# Mutating a minibinder against peptidoglycan-associated lipoprotein

The target is peptidoglycan-associated lipoprotein from Pseudomonadota.

Target sequence: MRTIKALAAMAMMLVIAACSSNQQEQAAGASTTVTPGSVADFRQNVGDRVFFDTDMSNIREDGRQTLTRQAEWLKKYTNYQITIAGHCDERGTREYNLALGERRANAAKQYLVAQGIPAQRIQTISYGKERPDPVGSDEAAWARNRRAVTELQ

Starting binder: DAEELERRLERQATEFYVYIMKRLPRLMRQAGAFNRRSQRRYQRVKRRLMQQFGALYELIRRIIRLLFD

In silico complex, binder last:
């Protein structure tokens, strides 16, 4: 009985360590263990999200750099359908943020199309303020929530 | 109270919008509808849905005010 509990605890620790290792590799910016063309490759080596200023839907320069990398990757790996999810921070009405999120997603889509990605590969959705990442009521949290996230399917 | 009911109804409406919008592209692909022409129709449908949900939010606010005034 005690040996089974010890094995389960060790297995759980190994799973946690594996998840932490993925985050550590992402921080290092080099990932030789990630399969090229995988979703993990995209998140780790390209970047899956771009950020916006308050009430804005224009693509900032750092966002253009990220979306350019996304476009080059997506041209190489053509088997993915793409959904761009627009998000907002908690301020404002749900109606307002639903519309703002859609504008953000469309701005990112238009950039990828201008970079050569066929429009029919890209769908947009807005989550408005309904999917915070992170949850919080300060500028640090709000800045992270003003985002468009490129999701591979 | 009226404010809480309003928030709850608006949240439910937003979640229903999200539900529809997640399924819409999948349904259009199954129908063979993804080309340039269908992309314009798809964007028109999305715009119309957003407008209809805007009207729905306004209707919710008005009904709540009438019931709880």
């Amino acid at each position: 009985m005690r040996t089974i509990k010890a094995l389960a605890a060790m297995a759980m620790m190994l799973v946690i360590a594996a998840c932490s290792s993925n985050q550590q590799e992402q921080a290092a910016g080099a990932s030789t263990t990630v399969t090229p063309g995988s979703v993990a490759d995209f998140r780790q080596n390209v970047g899956d999200r771009v950020f916006f200023d308050t009430d804005m839907s224009n693509i900032r320069e750092d966002g253009r750099q990220t979306l350019t990398r996304q476009a080059e990757w997506l041209k190489k790996y053509t088997n993915y359908q793409i959904t761009i999810a627009g998000h907002c921070d908690e301020r404002g009405t749900r109606e307002y943020n639903l519309a703002l999120g859609e504008r953000r997603a469309n701005a990112a889509k238009q950039y990828l199309v201008a970079q050569g990605i066929p429009a029919q590969r890209i769908q947009t959705i807005s989550y408005g303020k309904e999917r915070p990442d992170p949850v919080g009521s300060d500028e640090a949290a709000w800045a992270r929530n003003r985002r468009a996230v490129t999701e591979l399917q | 109270d009226a404010e809480e009911l309003e928030r709850r109804l608006e949240r439910q409406a937003t979640e229903f919008y999200v539900y529809i919008m997640k399924r819409l592209p999948r349904l259009m692909r199954q129908a063979g509808a993804f080309n340039r022409r269908s992309q314009r129709r798809y964007q028109r449908v999305k715009r119309r849905l957003m407008q209809q949900f805007g009207a729905l939010y306004e209707l919710i606010r008005r009904i709540i005010r009438l019931l709880f005034d």

All structures and binding changes here are computed by a model that assesses predicted interfaces; none is measured.

## Round 1: T14Y

Thr14, in the binder's first helix, rests against target Leu98 and Glu130. What does tyrosine do here?

Prediction: The variant ranks worse than the starting design, which remains the template. The model cannot place it reliably, perhaps because the ring crowds a space suited to threonine.

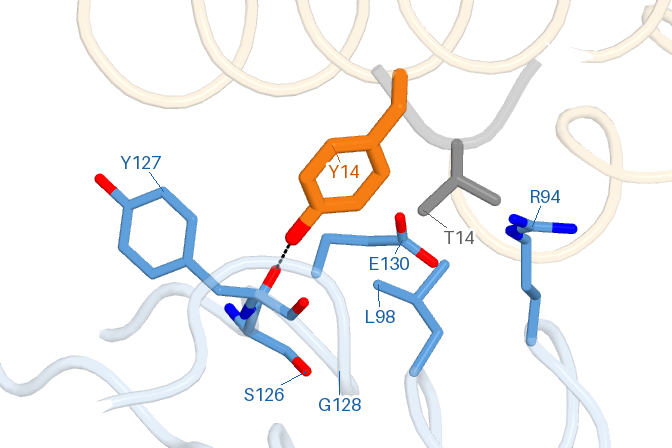
T14Y near target Leu98 and Glu130, with the old side chain gray, the new one orange and target residues blue. Dashes in these pictures mark polar contacts in a single prediction; the discussion ignores those that don't recur across predictions.

## Round 2: R11Q

Binder Arg11, in the first helix, lies against target Arg94, although both are positive. How does neutral glutamine compare?

Prediction: The ranking is about the same, and the template stays. Gln11 still touches Arg94, suggesting that the like charges cost little.

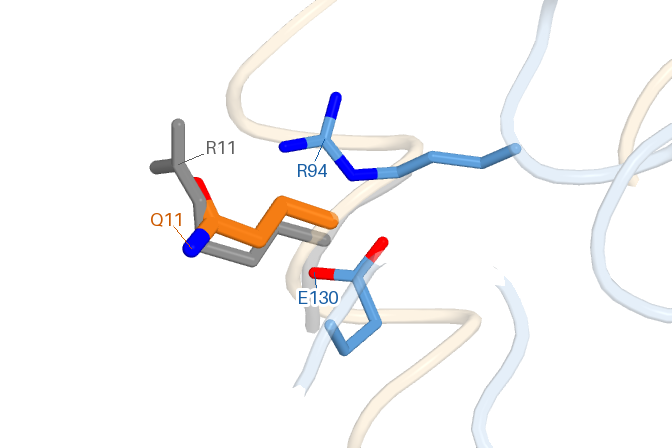
R11Q beside target Arg94 and Glu130.

## Round 3: Y42F

Tyr42, in the binder's second helix, contacts target Gln123. What follows from removing its hydroxyl?

Prediction: The predicted effect is negative, with no dependable bound arrangement. The hydroxyl may suit this polar patch, although it makes no hydrogen bond to the target in the template.

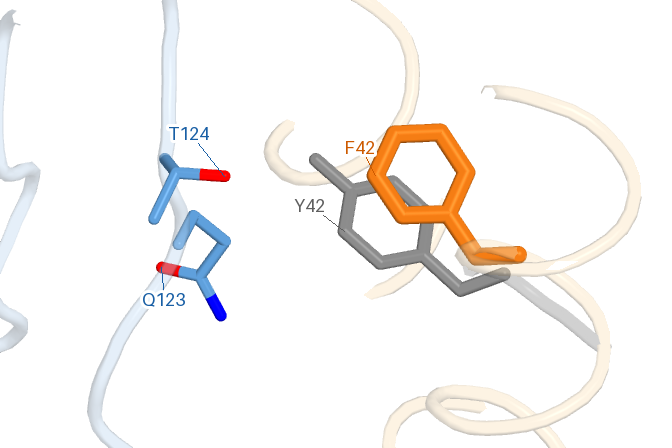
Y42F laid onto the template's pose, near target Gln123 and Thr124.

## Round 4: E58R

Glu58, in the binder's second helix, has no consistent contact with the target. What happens when its charge is reversed?

Prediction: This design ranks better and becomes the template. Arg58 forms a salt bridge with target Glu95, the binder shifts, and its Tyr42 gains a hydrogen bond to target Gln123. Offering an acidic residue a positive partner probably explains the gain.

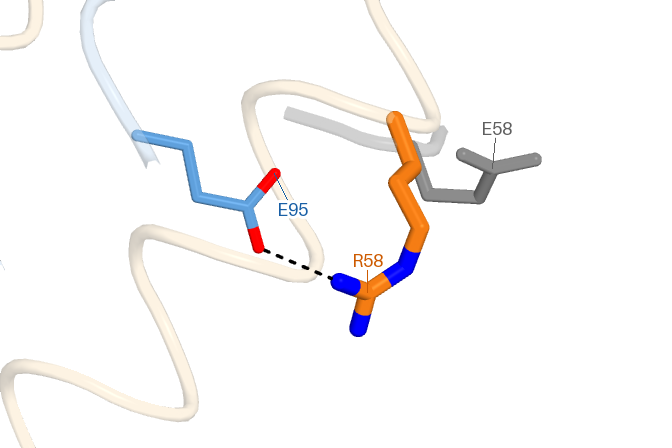
E58R beside target Glu95.

## Round 5: R11G

Binder Arg11 still leans on target Arg94. How does glycine, with no side chain, fare?

Prediction: It ranks worse. Gly11 only grazes Arg94, and the binder moves. Lost packing is a likely cause, and glycine's flexibility may also loosen the helix.

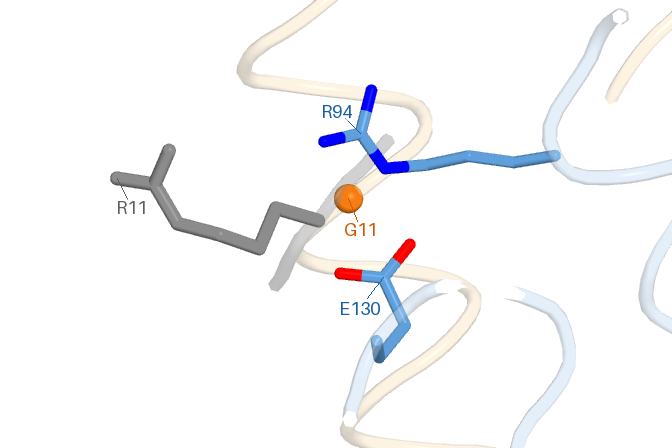
R11G near target Arg94 and Glu130.

## Round 6: Y17F

Tyr17, in the binder's first helix, sits against target Leu98. What is the effect of the more hydrophobic phenylalanine?

Prediction: The predicted effect is strongly negative, and the binder's placement becomes uncertain. The hydroxyl appears to matter, but the contact with nonpolar Leu98 does not explain why.

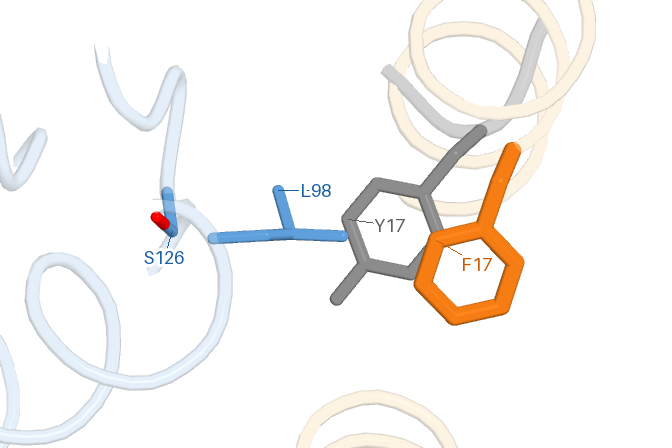
Y17F beside target Leu98 and Ser126.

## Round 7: Q39N

Gln39, in the binder's second helix, touches target Gln120. What comes of shortening it by one carbon while keeping the amide?

Prediction: The variant ranks far better and is the new template. Asn39 still touches Gln120, while the binder repositions and its Tyr42 loses the hydrogen bond to target Gln123. The shorter side chain may allow better seating, but the contacts alone do not account for the gain.

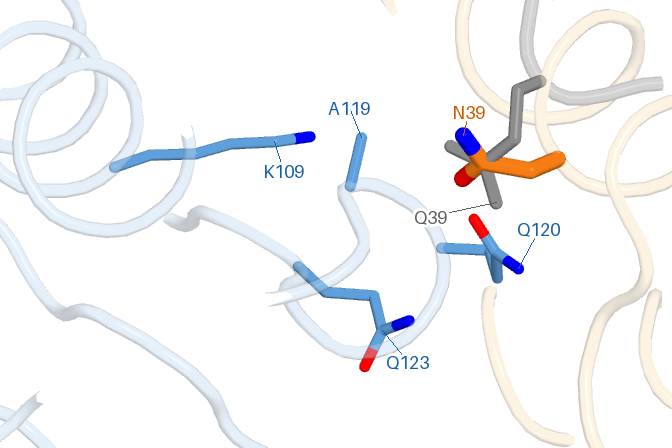
Q39N among target Lys109, Ala119, Gln120 and Gln123.

## Round 8: K46Q

Lys46, in the binder's second helix, forms a salt bridge with target Glu102 and hydrogen bonds to the backbone and side chain of target Thr124. How does glutamine perform?

Prediction: It ranks far worse. Gln46 touches Glu102 and hydrogen-bonds to it and Thr124, but loses the salt bridge and backbone bond. Binder Asn39, Tyr42 and Met50 gain contacts with target Lys109, Thr124 and Leu98, respectively. These apparently cannot replace lysine's charge and reach.

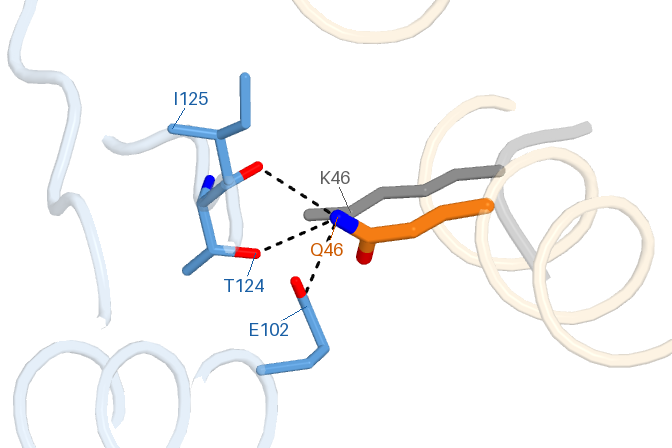
K46Q with target Glu102, Thr124 and Ile125.

## Round 9: V18A

Val18, in the binder's first helix, nestles against target Tyr127. What does trimming it to alanine do?

Prediction: The result is a large negative predicted effect, with no reliable model of the complex. Alanine is probably too small to maintain the hydrophobic contact with the ring.

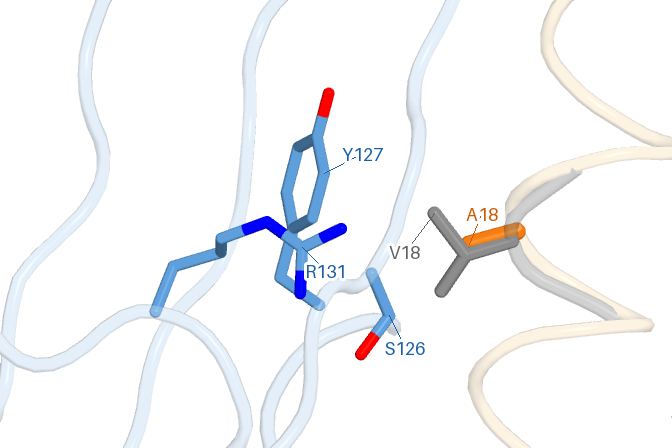
V18A laid onto the template's pose, near target Ser126, Tyr127 and Arg131.

## Round 10: Y57W

Tyr57, in the binder's second helix, lies along target Glu95. How does a larger aromatic residue rank?

Prediction: Tryptophan ranks far worse, and the model finds no convincing placement. Its fused rings may fit poorly, or the tyrosine hydroxyl may be missed.

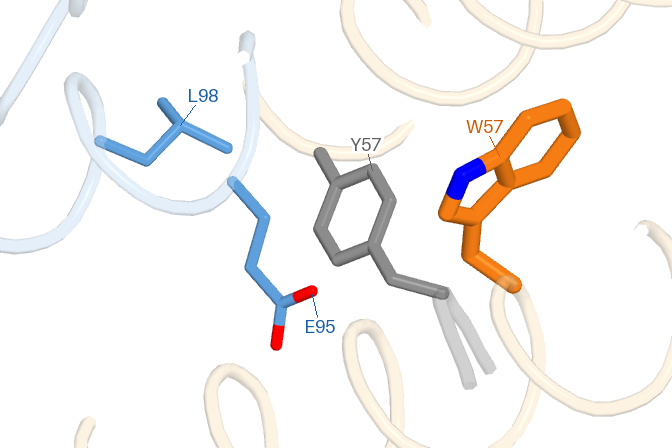
Y57W beside target Glu95 and Leu98.

## Round 11: P25L

Pro25, within the binder's first helix, contacts target Gln123. What happens with leucine?

Prediction: The predicted effect is strongly positive, so the mutation joins the template. Leu25 keeps the Gln123 contact. Binder Asn39 gains a hydrogen bond to target Gln123, binder Tyr42 bonds to the target's Thr124 backbone, and binder Lys46 settles against target Glu102. Binder Thr14 and Lys22 lose contact with target Leu98 and Ile125, respectively. Proline interrupts helical hydrogen bonding, so leucine may give a more regular helix that seats better.

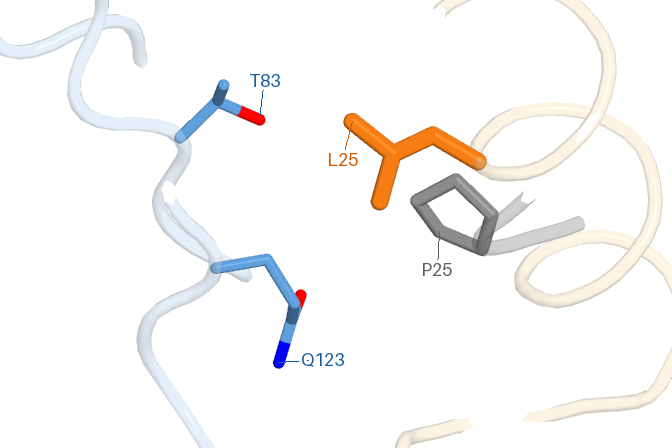
P25L near target Thr83 and Gln123.

## Round 12: Y17F

Binder Tyr17 still touches target Leu98. How does phenylalanine fare now that the template also carries Q39N+P25L?

Prediction: Once again it ranks far worse, without a trustworthy bound structure. The repeat suggests that the preference for the hydroxyl survives changes elsewhere.

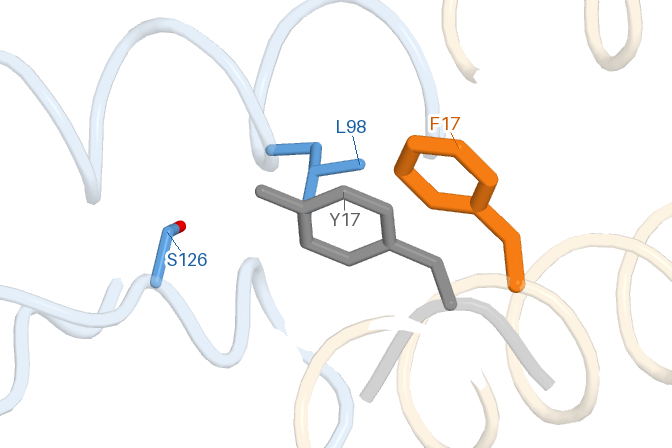
Y17F laid onto the template's pose, beside target Leu98 and Ser126.

## Round 13: K46P

Binder Lys46 packs and pairs its charge with target Glu102 while hydrogen-bonding to target Thr124. What does proline do in its place?

Prediction: The predicted effect is strongly negative, and no binding arrangement is well supported. Proline can supply neither the charge nor the hydrogen bonds, and it may also bend the second helix.

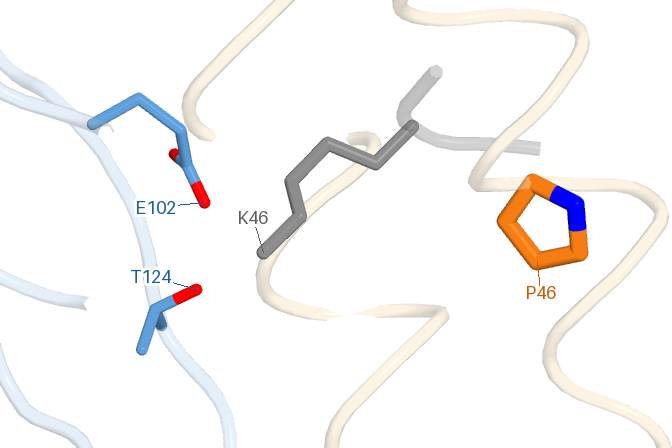
K46P laid onto the template's pose, near target Glu102 and Thr124.

## Round 14: R7N

Arg7, early in the binder's first helix, only brushes target Arg94. What changes with asparagine?

Prediction: The ranking hardly moves, and the mutation is not kept. Asn7 hydrogen-bonds to Arg94, which binder Tyr57 now also touches. A bond at this peripheral position may merely replace one with water.

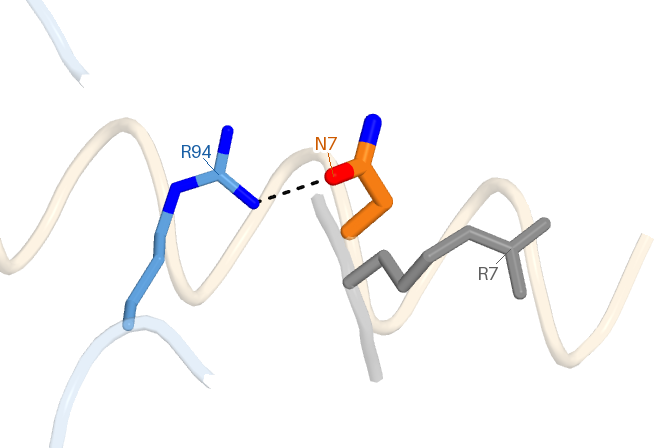
R7N beside target Arg94.

## Round 15: V18I

Binder Val18 contacts target Tyr127. How does isoleucine, one carbon larger, compare?

Prediction: The predicted effect is roughly neutral, so valine stays. Ile18 keeps the Tyr127 contact and also reaches target Glu130. Taken with V18A, this suggests that valine already provides enough bulk.

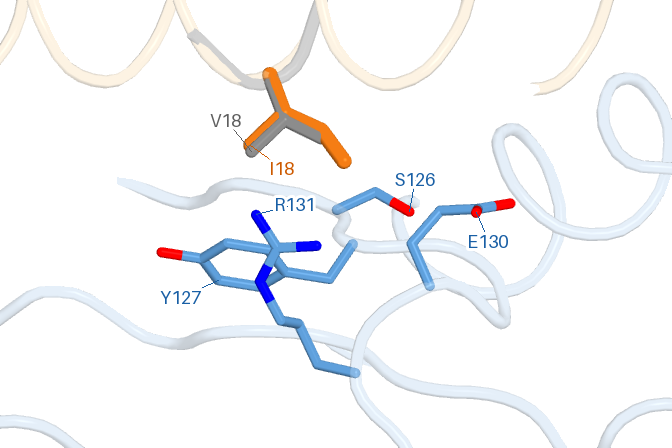
V18I among target Ser126, Tyr127, Glu130 and Arg131.

## Round 16: R11Y

Binder Arg11 remains against the like-charged target Arg94. What does an uncharged aromatic residue do here?

Prediction: It ranks about level with the template and is not adopted. Tyr11 also rests on Arg94. Since arginine, glutamine and tyrosine all serve while glycine ranks worse, having a side chain to pack seems more important than its charge.

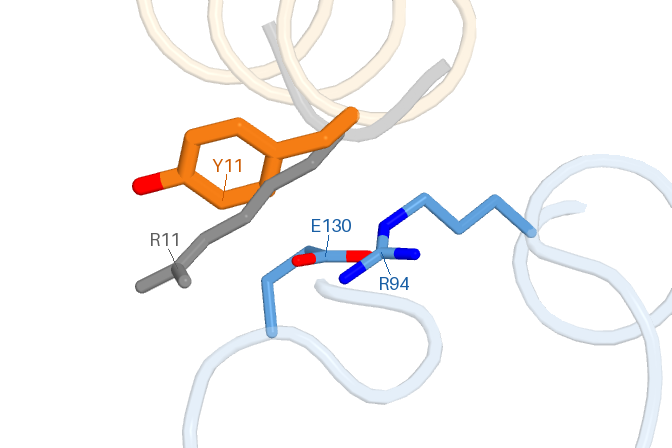
R11Y near target Arg94 and Glu130.

## What this target wants from a binder

The best design carries E58R+Q39N+P25L. It ranks far better than the start, and its interface is predicted with confidence.

Final binder: DAEELERRLERQATEFYVYIMKRLLRLMRQAGAFNRRSNRRYQRVKRRLMQQFGALYRLIRRIIRLLFD

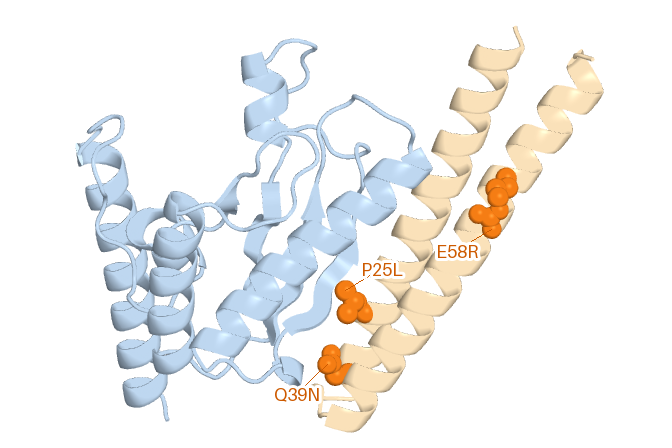
The whole final complex, with the target pale blue, the binder pale orange and the side chains changed by E58R+Q39N+P25L as orange spheres.

The predictions favor positive side chains facing the target's acidic helix: binder Lys46 at Glu102, where it also bonds to target Thr124, and binder Arg58 and Arg61 at Glu95. They favor valine or isoleucine at binder position 18, against target Tyr127, and keeping binder Thr14, Tyr17, Tyr42 and Tyr57. Near target Gln120 and Gln123, they prefer the binder's short amide Asn39 and helix-friendly Leu25. Binder Met21, Arg29 and Met50 are among the other modelled contacts, but their importance is untested.

Binder positions 7 and 11 tolerate some variety. The changes to avoid, by these predictions, are replacing Lys46 with glutamine or proline, removing the hydroxyl at 17 or 42, shrinking to glycine at 11 or alanine at 18, and enlarging to tyrosine at 14 or tryptophan at 57.